# Reshaping a nanobody against a DUF488 protein, swap by swap

The target is a DUF488 domain-containing protein from the Terrabacteria group.

Target sequence: MDHIKIKRVYEPPEDTDGKRILVDRLWPRGISKKRAALDSWAKEIAPSPDLRKWFGHEAKKLNDFGKAYRGELTRNPDAMAWASKIADWLKQGDVTLLYAAKNPQVNHALILKDWLEQKILKIEI

Starting nanobody, numbered sequentially along its chain: QVQLQESGGGLVQAGGSLRLSCAASGSIESFDDAGWYRQAPGKQREFVAISVGKIKLAAGSVKGRFTISRDNAKNTVYLQMNSLEPEDTAVYYCNVANEDNAYWGQGTQVTVSA

The structures and binding effects here are model predictions, so experiments might show something different.

## 1. A97F

The binder's A97, in CDR3, only grazes target G71 and R75. What does A97F do to the interaction?

It is predicted to loosen it sharply, and the starting design remains the parent sequence. The variant has no reliable placement on the target, perhaps because a phenyl ring cannot fit where alanine lies against the helix.

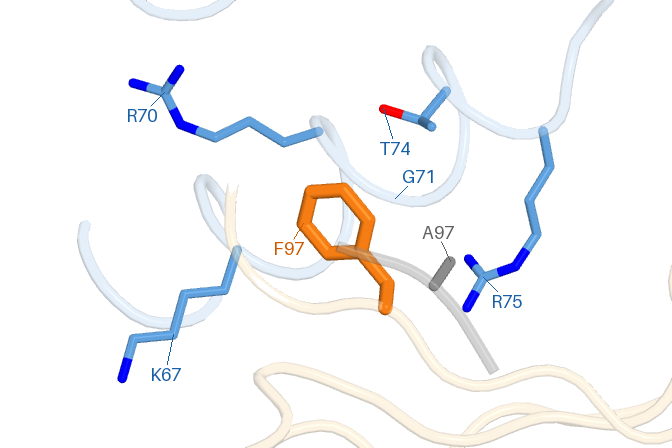
A97F near target G71, T74 and R75, with the old side chain gray, the new one orange and target residues blue. Here and below, any dashes link polar atoms that lie close in one sampled model; the discussion ignores those that don't recur across predictions.

## 2. K54E+N101D

Binder K54 in CDR2 brushes target D64, and N101 in CDR3 brushes target T74. Is K54E+N101D a stronger or weaker binder than the parent sequence?

Stronger, by prediction, and both swaps are carried forward. The new residues remain marginal, while binder L57 loses touch with target L51, so the contacts don't explain the gain. Extra negative charge may suit a site rich in lysine and arginine.

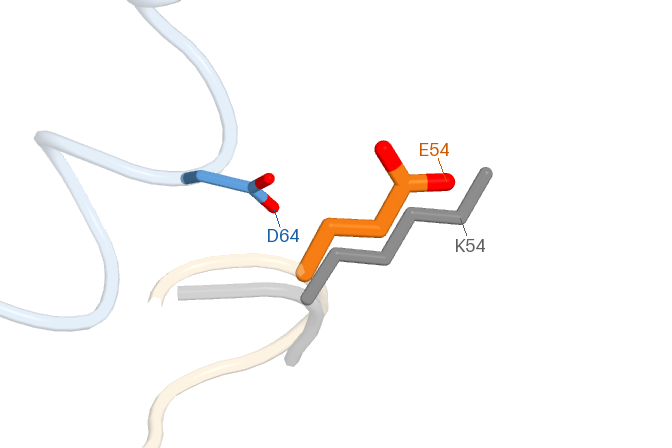
K54E beside target D64.

## 3. D32N+E99Q

Binder D32 in CDR1 rests on target K67. In CDR3, E99 forms a salt bridge with target R70 and backbone hydrogen bonds with T74, W115 and K119, but lies near the target's acidic D114. Does D32N+E99Q retain, exceed or fall short of the parent sequence's binding?

It retains about the same predicted binding and is not kept. Q99 hydrogen-bonds to target R70 and Q118 and preserves the backbone bonds, while N32 eases off K67. Relief of repulsion from D114 may offset the lost salt bridge.

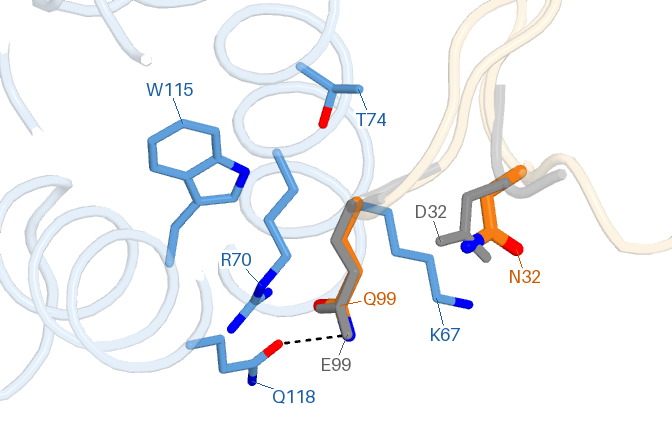
D32N+E99Q with target K67, R70, W115 and Q118.

## 4. D32G+A102S

Binder D32 leans on target K67, and A102 in CDR3 lies against target R75. How does D32G+A102S affect the interaction?

The modelled interaction loosens greatly, with no dependable bound arrangement, and the pair is dropped. Glycine may make CDR1 too flexible, or serine may suit its spot less well than alanine. Either could be responsible.

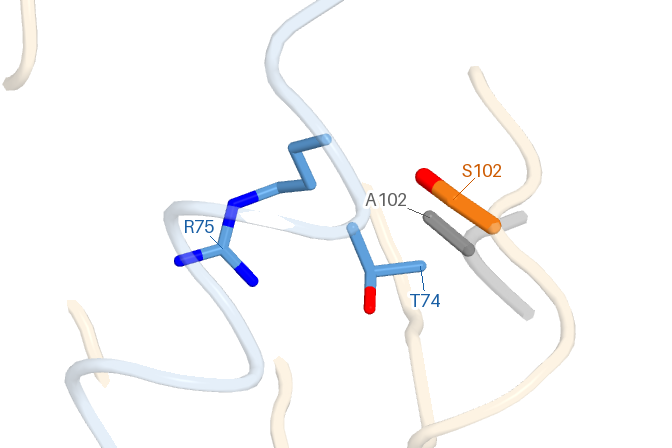
A102S near target T74 and R75.

## 5. G53F+D100V

Binder G53 in CDR2 just reaches target D64, while D100 in CDR3 forms salt bridges with target K119 and K122. Does G53F+D100V bind more strongly or more weakly?

Far more weakly in the prediction, which yields no convincing complex, so the parent sequence stands. Valine cannot pair with the lysines, and phenylalanine adds bulk where there was no side chain. Both plausibly hurt.

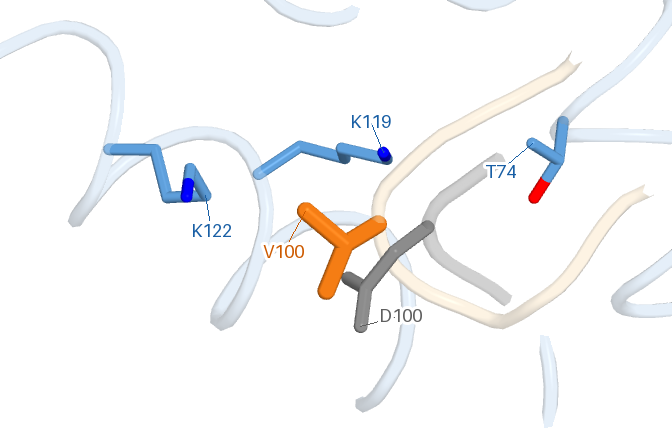
D100V with target T74, K119 and K122.

## 6. A102D

The methyl group of binder A102 sits against target R75. Does A102D match, beat or trail the parent sequence?

It trails far behind in predicted binding, lacks a trustworthy placement and is discarded. An acid beside arginine sounds attractive, but a salt bridge needs suitable geometry. Together with round 4, this suggests a preference for a small, nonpolar residue here.

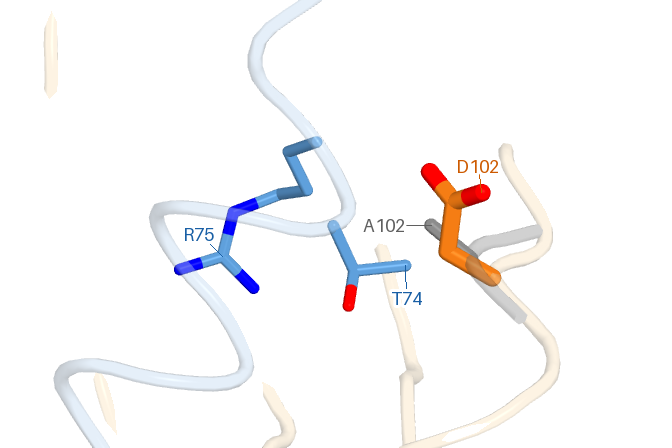
A102D laid onto the earlier design's pose, near target T74 and R75.

## 7. D33E+I55M

Binder D33 in CDR1 makes a salt bridge with target R75, and I55 in CDR2 nestles against target W54 and D64. What happens to the interaction with D33E+I55M?

Nothing notable: it is predicted to hold, and the parent sequence stays. E33 keeps the salt bridge, and M55 touches W54 but not D64. Binder V52 and L57 gain contact with target D64 and L51 respectively, while binder N95, A97 and A102 lose their packing against R75. These shifts may cancel out.

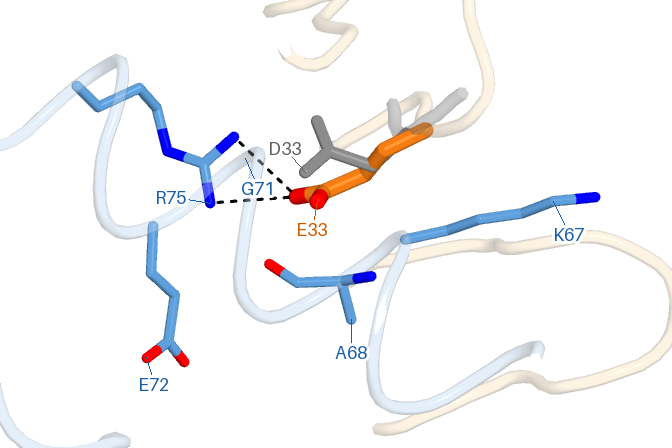
D33E among target G71, E72 and R75.

## 8. V52I+E99D

Binder V52 in CDR2 sits on target K67 and A68, while E99 pairs with target R70 and makes backbone bonds nearby. Is V52I+E99D stronger or weaker than the parent sequence?

Much weaker, as computed, and it is set aside with no credible bound structure. Both swaps look conservative, but isoleucine may crowd the helix, and the shorter aspartate may reach R70 poorly while keeping a charge near target D114.

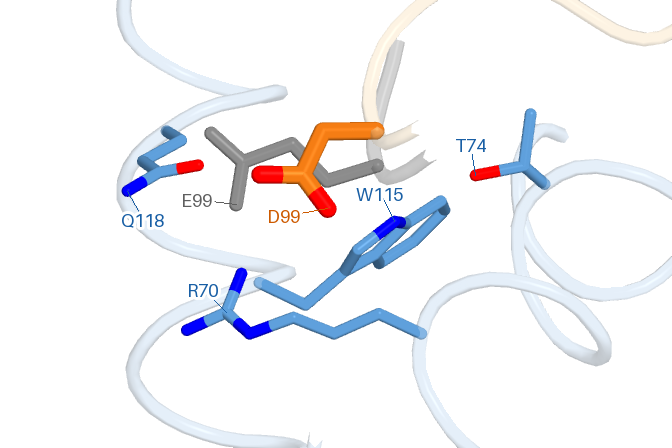
E99D with target R70, T74, W115 and Q118.

## 9. D32A+A59L

Binder D32 contacts target K67, and A59 in CDR2 skims target D50. Does D32A+A59L keep, surpass or fall short of the parent sequence's binding?

It falls far short in the prediction and is dropped. Neither new residue holds a lasting contact with the target, and binder A97 slips off target R75. Losing an acid beside K67 seems an incomplete explanation, since round 3 tolerates that. The smaller side chain at 32 or the larger one at 59 may matter more.

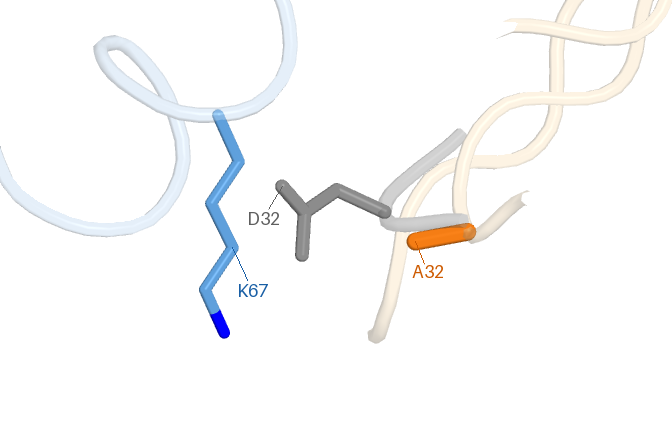
D32A beside target K67.

## 10. N98Y+E99Q

Binder N98 in CDR3 makes a backbone hydrogen bond with target T74, and its neighbor E99 engages target R70, T74, W115 and K119. What does N98Y+E99Q do to the interaction?

It loosens the predicted interaction severely and is not kept. Y98 finds no stable partner, and Q99 merely grazes target K122, so both positions lose their backbone bonds. Because E99Q is tolerated in round 3, tyrosine displacing the loop is the likelier cause, though it is not tested alone.

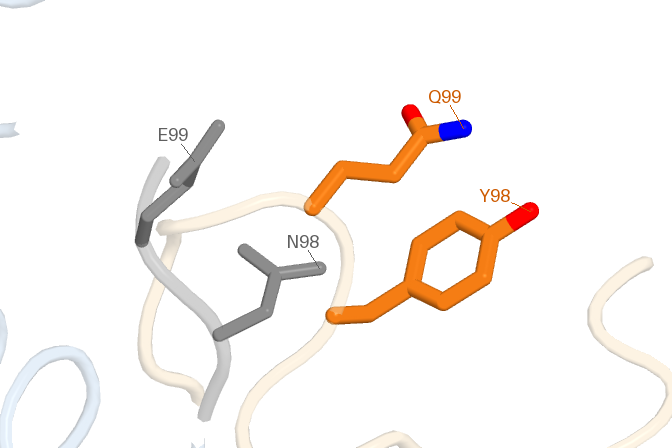
N98Y+E99Q, with the old binder laid onto the new pose and no target residue close enough to draw.

## 11. V52A+E99T

Binder V52 lies against target K67 and A68, and E99 bridges to target R70 while sitting near D114. Is V52A+E99T a stronger or weaker binder?

Stronger, the model predicts, and it becomes the parent sequence. A52 keeps valine's partners. T99 fits against target W115 and Q118 and retains backbone bonds to T74 and K119. Binder D32 takes over the salt bridge to R70, though D100 loses its bridge to K119 and A102 leaves target R75. Less crowding at 52 or less repulsion at 99 could explain the gain.

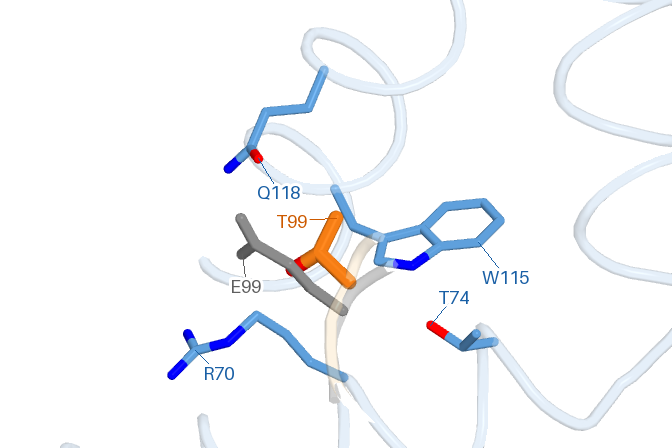
E99T among target R70, T74, W115 and Q118.

## 12. I55M

Binder I55 rests against target W54 and D64. Does I55M alone retain, exceed or fall short of the parent sequence's binding?

It exceeds it in the prediction and is carried forward. M55 keeps both partners, reaches target L51 and adds a backbone hydrogen bond to D64. Its flexible, unbranched chain probably fits this hydrophobic patch better. The same swap misses L51 in round 7, suggesting that the benefit depends on the surrounding sequence.

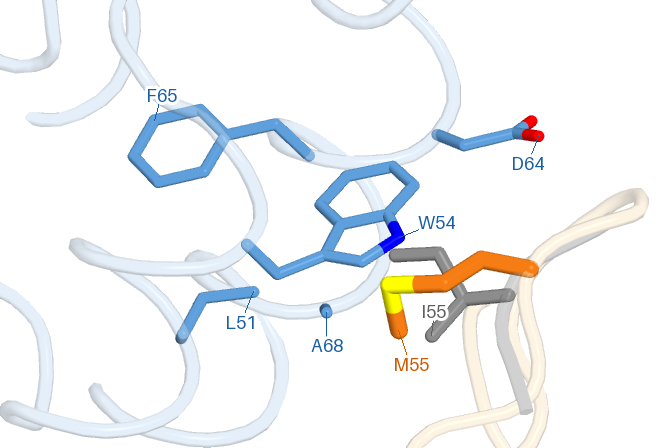
I55M with target L51, W54, D64 and F65.

## 13. D32E

Binder D32 now touches target K67 and forms a salt bridge with R70. How does D32E change the interaction?

Hardly at all: predicted binding holds, and aspartate stays. E32 preserves both contacts and also lies along R70. These long, flexible target side chains can apparently accommodate either acid.

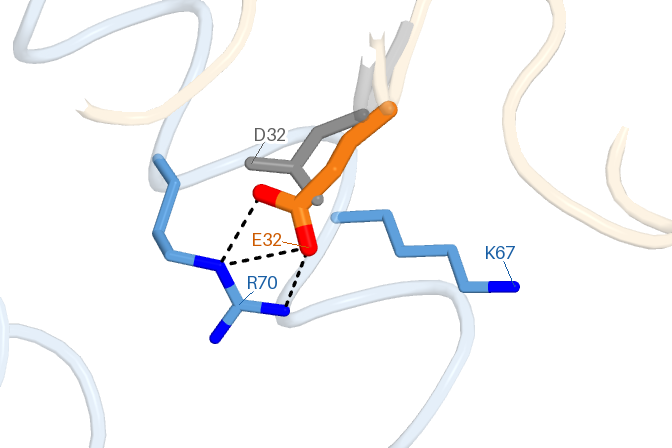
D32E beside target K67 and R70.

## 14. D32N+G53I

Binder D32 engages target K67 and R70, while G53 lightly meets target D64 and K67. Does D32N+G53I bind more tightly or more weakly?

It is expected to bind much more weakly, and is discarded. Both new residues touch K67, but the R70 salt bridge disappears. Binder A52 also loses target A68, and M55 loses target L51. The missing charge may cost more now that D32 pairs with R70, and isoleucine may push CDR2 out of place.

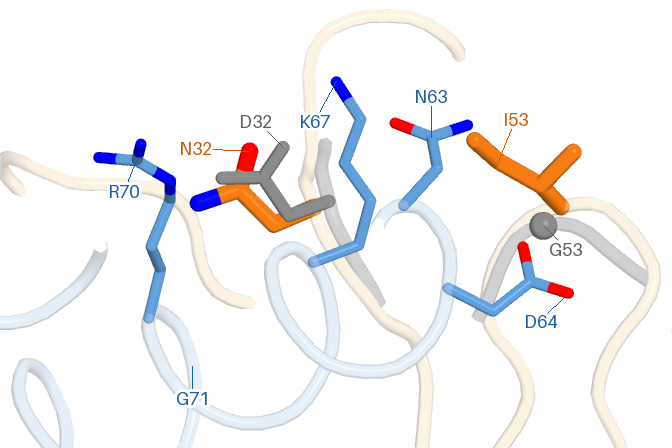
D32N+G53I near target D64, K67 and R70.

## 15. G53S+M55I

Binder G53 sits at the edge of target D64 and K67. M55 covers target L51, W54 and D64, with a backbone bond to the last. Does G53S+M55I equal, outdo or trail the parent sequence?

It trails by a wide predicted margin and is dropped. S53 gains a hydrogen bond to D64, but I55 touches only W54. Binder E54 loses a backbone bond to D64, and L57 leaves target W54. Undoing round 12 probably explains part of the loss, and serine may also disturb a turn that favors glycine.

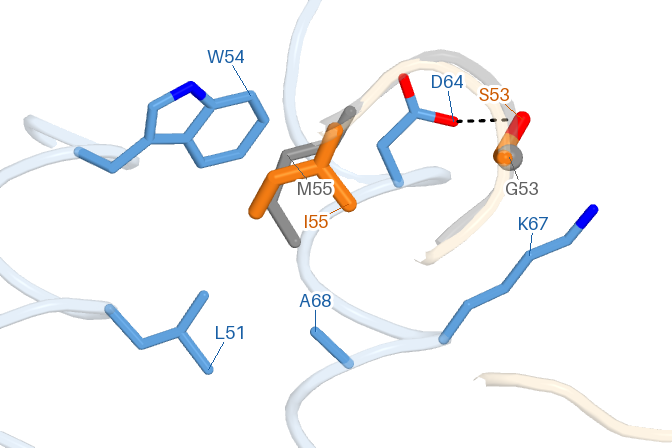
G53S+M55I with target L51, W54, D64 and K67.

## 16. A97P

In the parent sequence, binder A97 tucks against target R75. What does A97P do to the interaction?

It greatly loosens the modelled interaction, so alanine stays. P97 meets target G71 and T74 instead. Farther away, binder D32, M55 and L57 lose their respective links to target R70, L51 and W54. Proline's rigid ring may reshape CDR3 and tilt the whole binder.

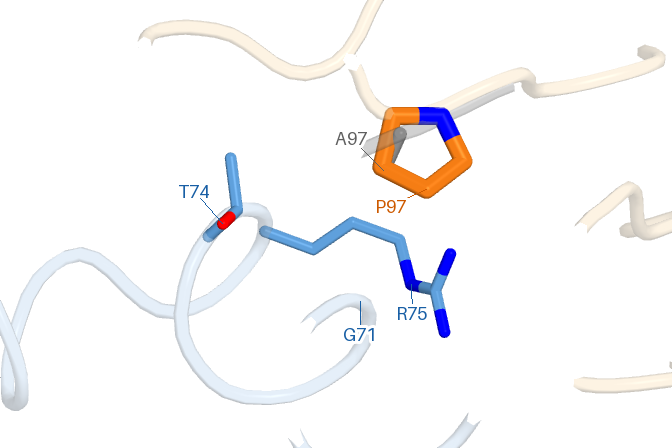
A97P against target G71, T74 and R75.

## 17. E54N+A97E

Binder E54 makes a backbone hydrogen bond to target D64, and A97 sits on target R75. Is E54N+A97E stronger or weaker than the parent sequence?

Far weaker by prediction, with no well-defined complex, and it is not kept. The other swaps at 97 suggest that glutamate is too large there, even beside an arginine. Losing the negative charge at 54 could also contribute.

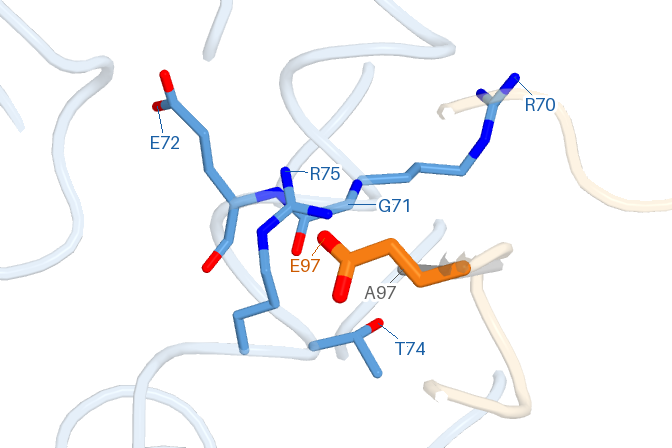
A97E laid onto the earlier design's pose, near target G71, E72, T74 and R75.

## 18. D33E+A52N

Binder D33 pairs with target R75, and A52 fits against target K67 and A68. Does D33E+A52N retain, exceed or fall short of the parent sequence's binding?

It is predicted to fall far short, cannot be placed reliably and is dropped. D33E is tolerated alongside I55M in round 7, so suspicion falls on asparagine, a larger, polar group in what seems a tight spot.

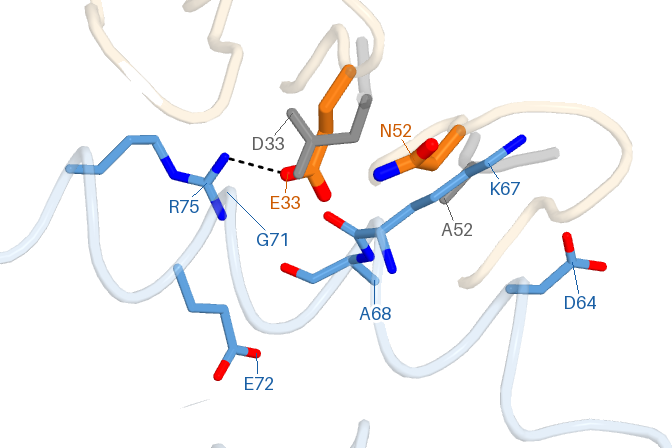
D33E+A52N with target K67, A68 and R75.

## What this target wants from a binder

The best design comes from round 12 and carries V52A+K54E+I55M+E99T+N101D. Its predicted binding is far better than the starting nanobody's, and its interface is modelled with confidence.

Final sequence: QVQLQESGGGLVQAGGSLRLSCAASGSIESFDDAGWYRQAPGKQREFVAISAGEMKLAAGSVKGRFTISRDNAKNTVYLQMNSLEPEDTAVYYCNVANTDDAYWGQGTQVTVSA

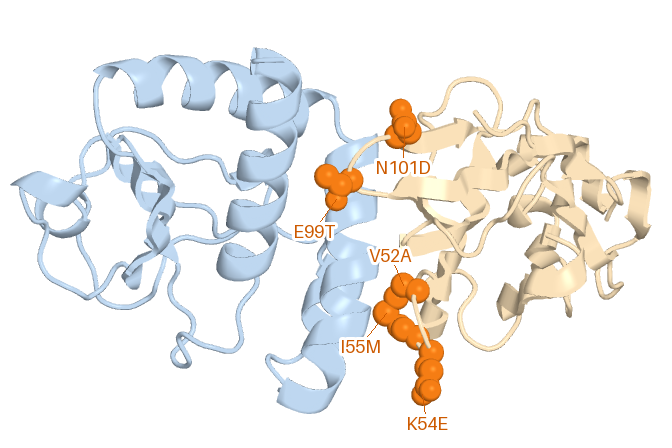
The final complex, with the target pale blue, the binder pale orange and side chains that differ from the start as orange spheres.

The predictions favor a binder that meets the basic residues of this helical surface with well-placed acids. Binder D32 pairs with target R70, D33 with target R75, and D100 with target K122. Glutamate serves about equally well at 32. Binder Y37, N95, A97 and W104 also surround R75, making it a hub of the interface. Acids at binder positions 54 and 101 help as a pair, though their separate effects are unknown.

Other patches call for uncharged side chains. Binder M55 and L57 cover the target's hydrophobic L51 and W54, with methionine the only improvement demonstrated by a single swap. Binder T99 lies against target W115 and Q118. Backbone hydrogen bonds tie binder positions 98 to 100 to target T74 and K119, and positions 54 and 55 to target D64.

Where the loops approach the helices, the predictions favor small residues: alanine at binder positions 52, 97 and 102, and glycine at 53. They argue most directly against phenylalanine or proline at 97 and aspartate at 102. Paired swaps also caution against extra bulk at 52, 53, 59 or 98, trimming the side chain at 32, and removing the acid at 100.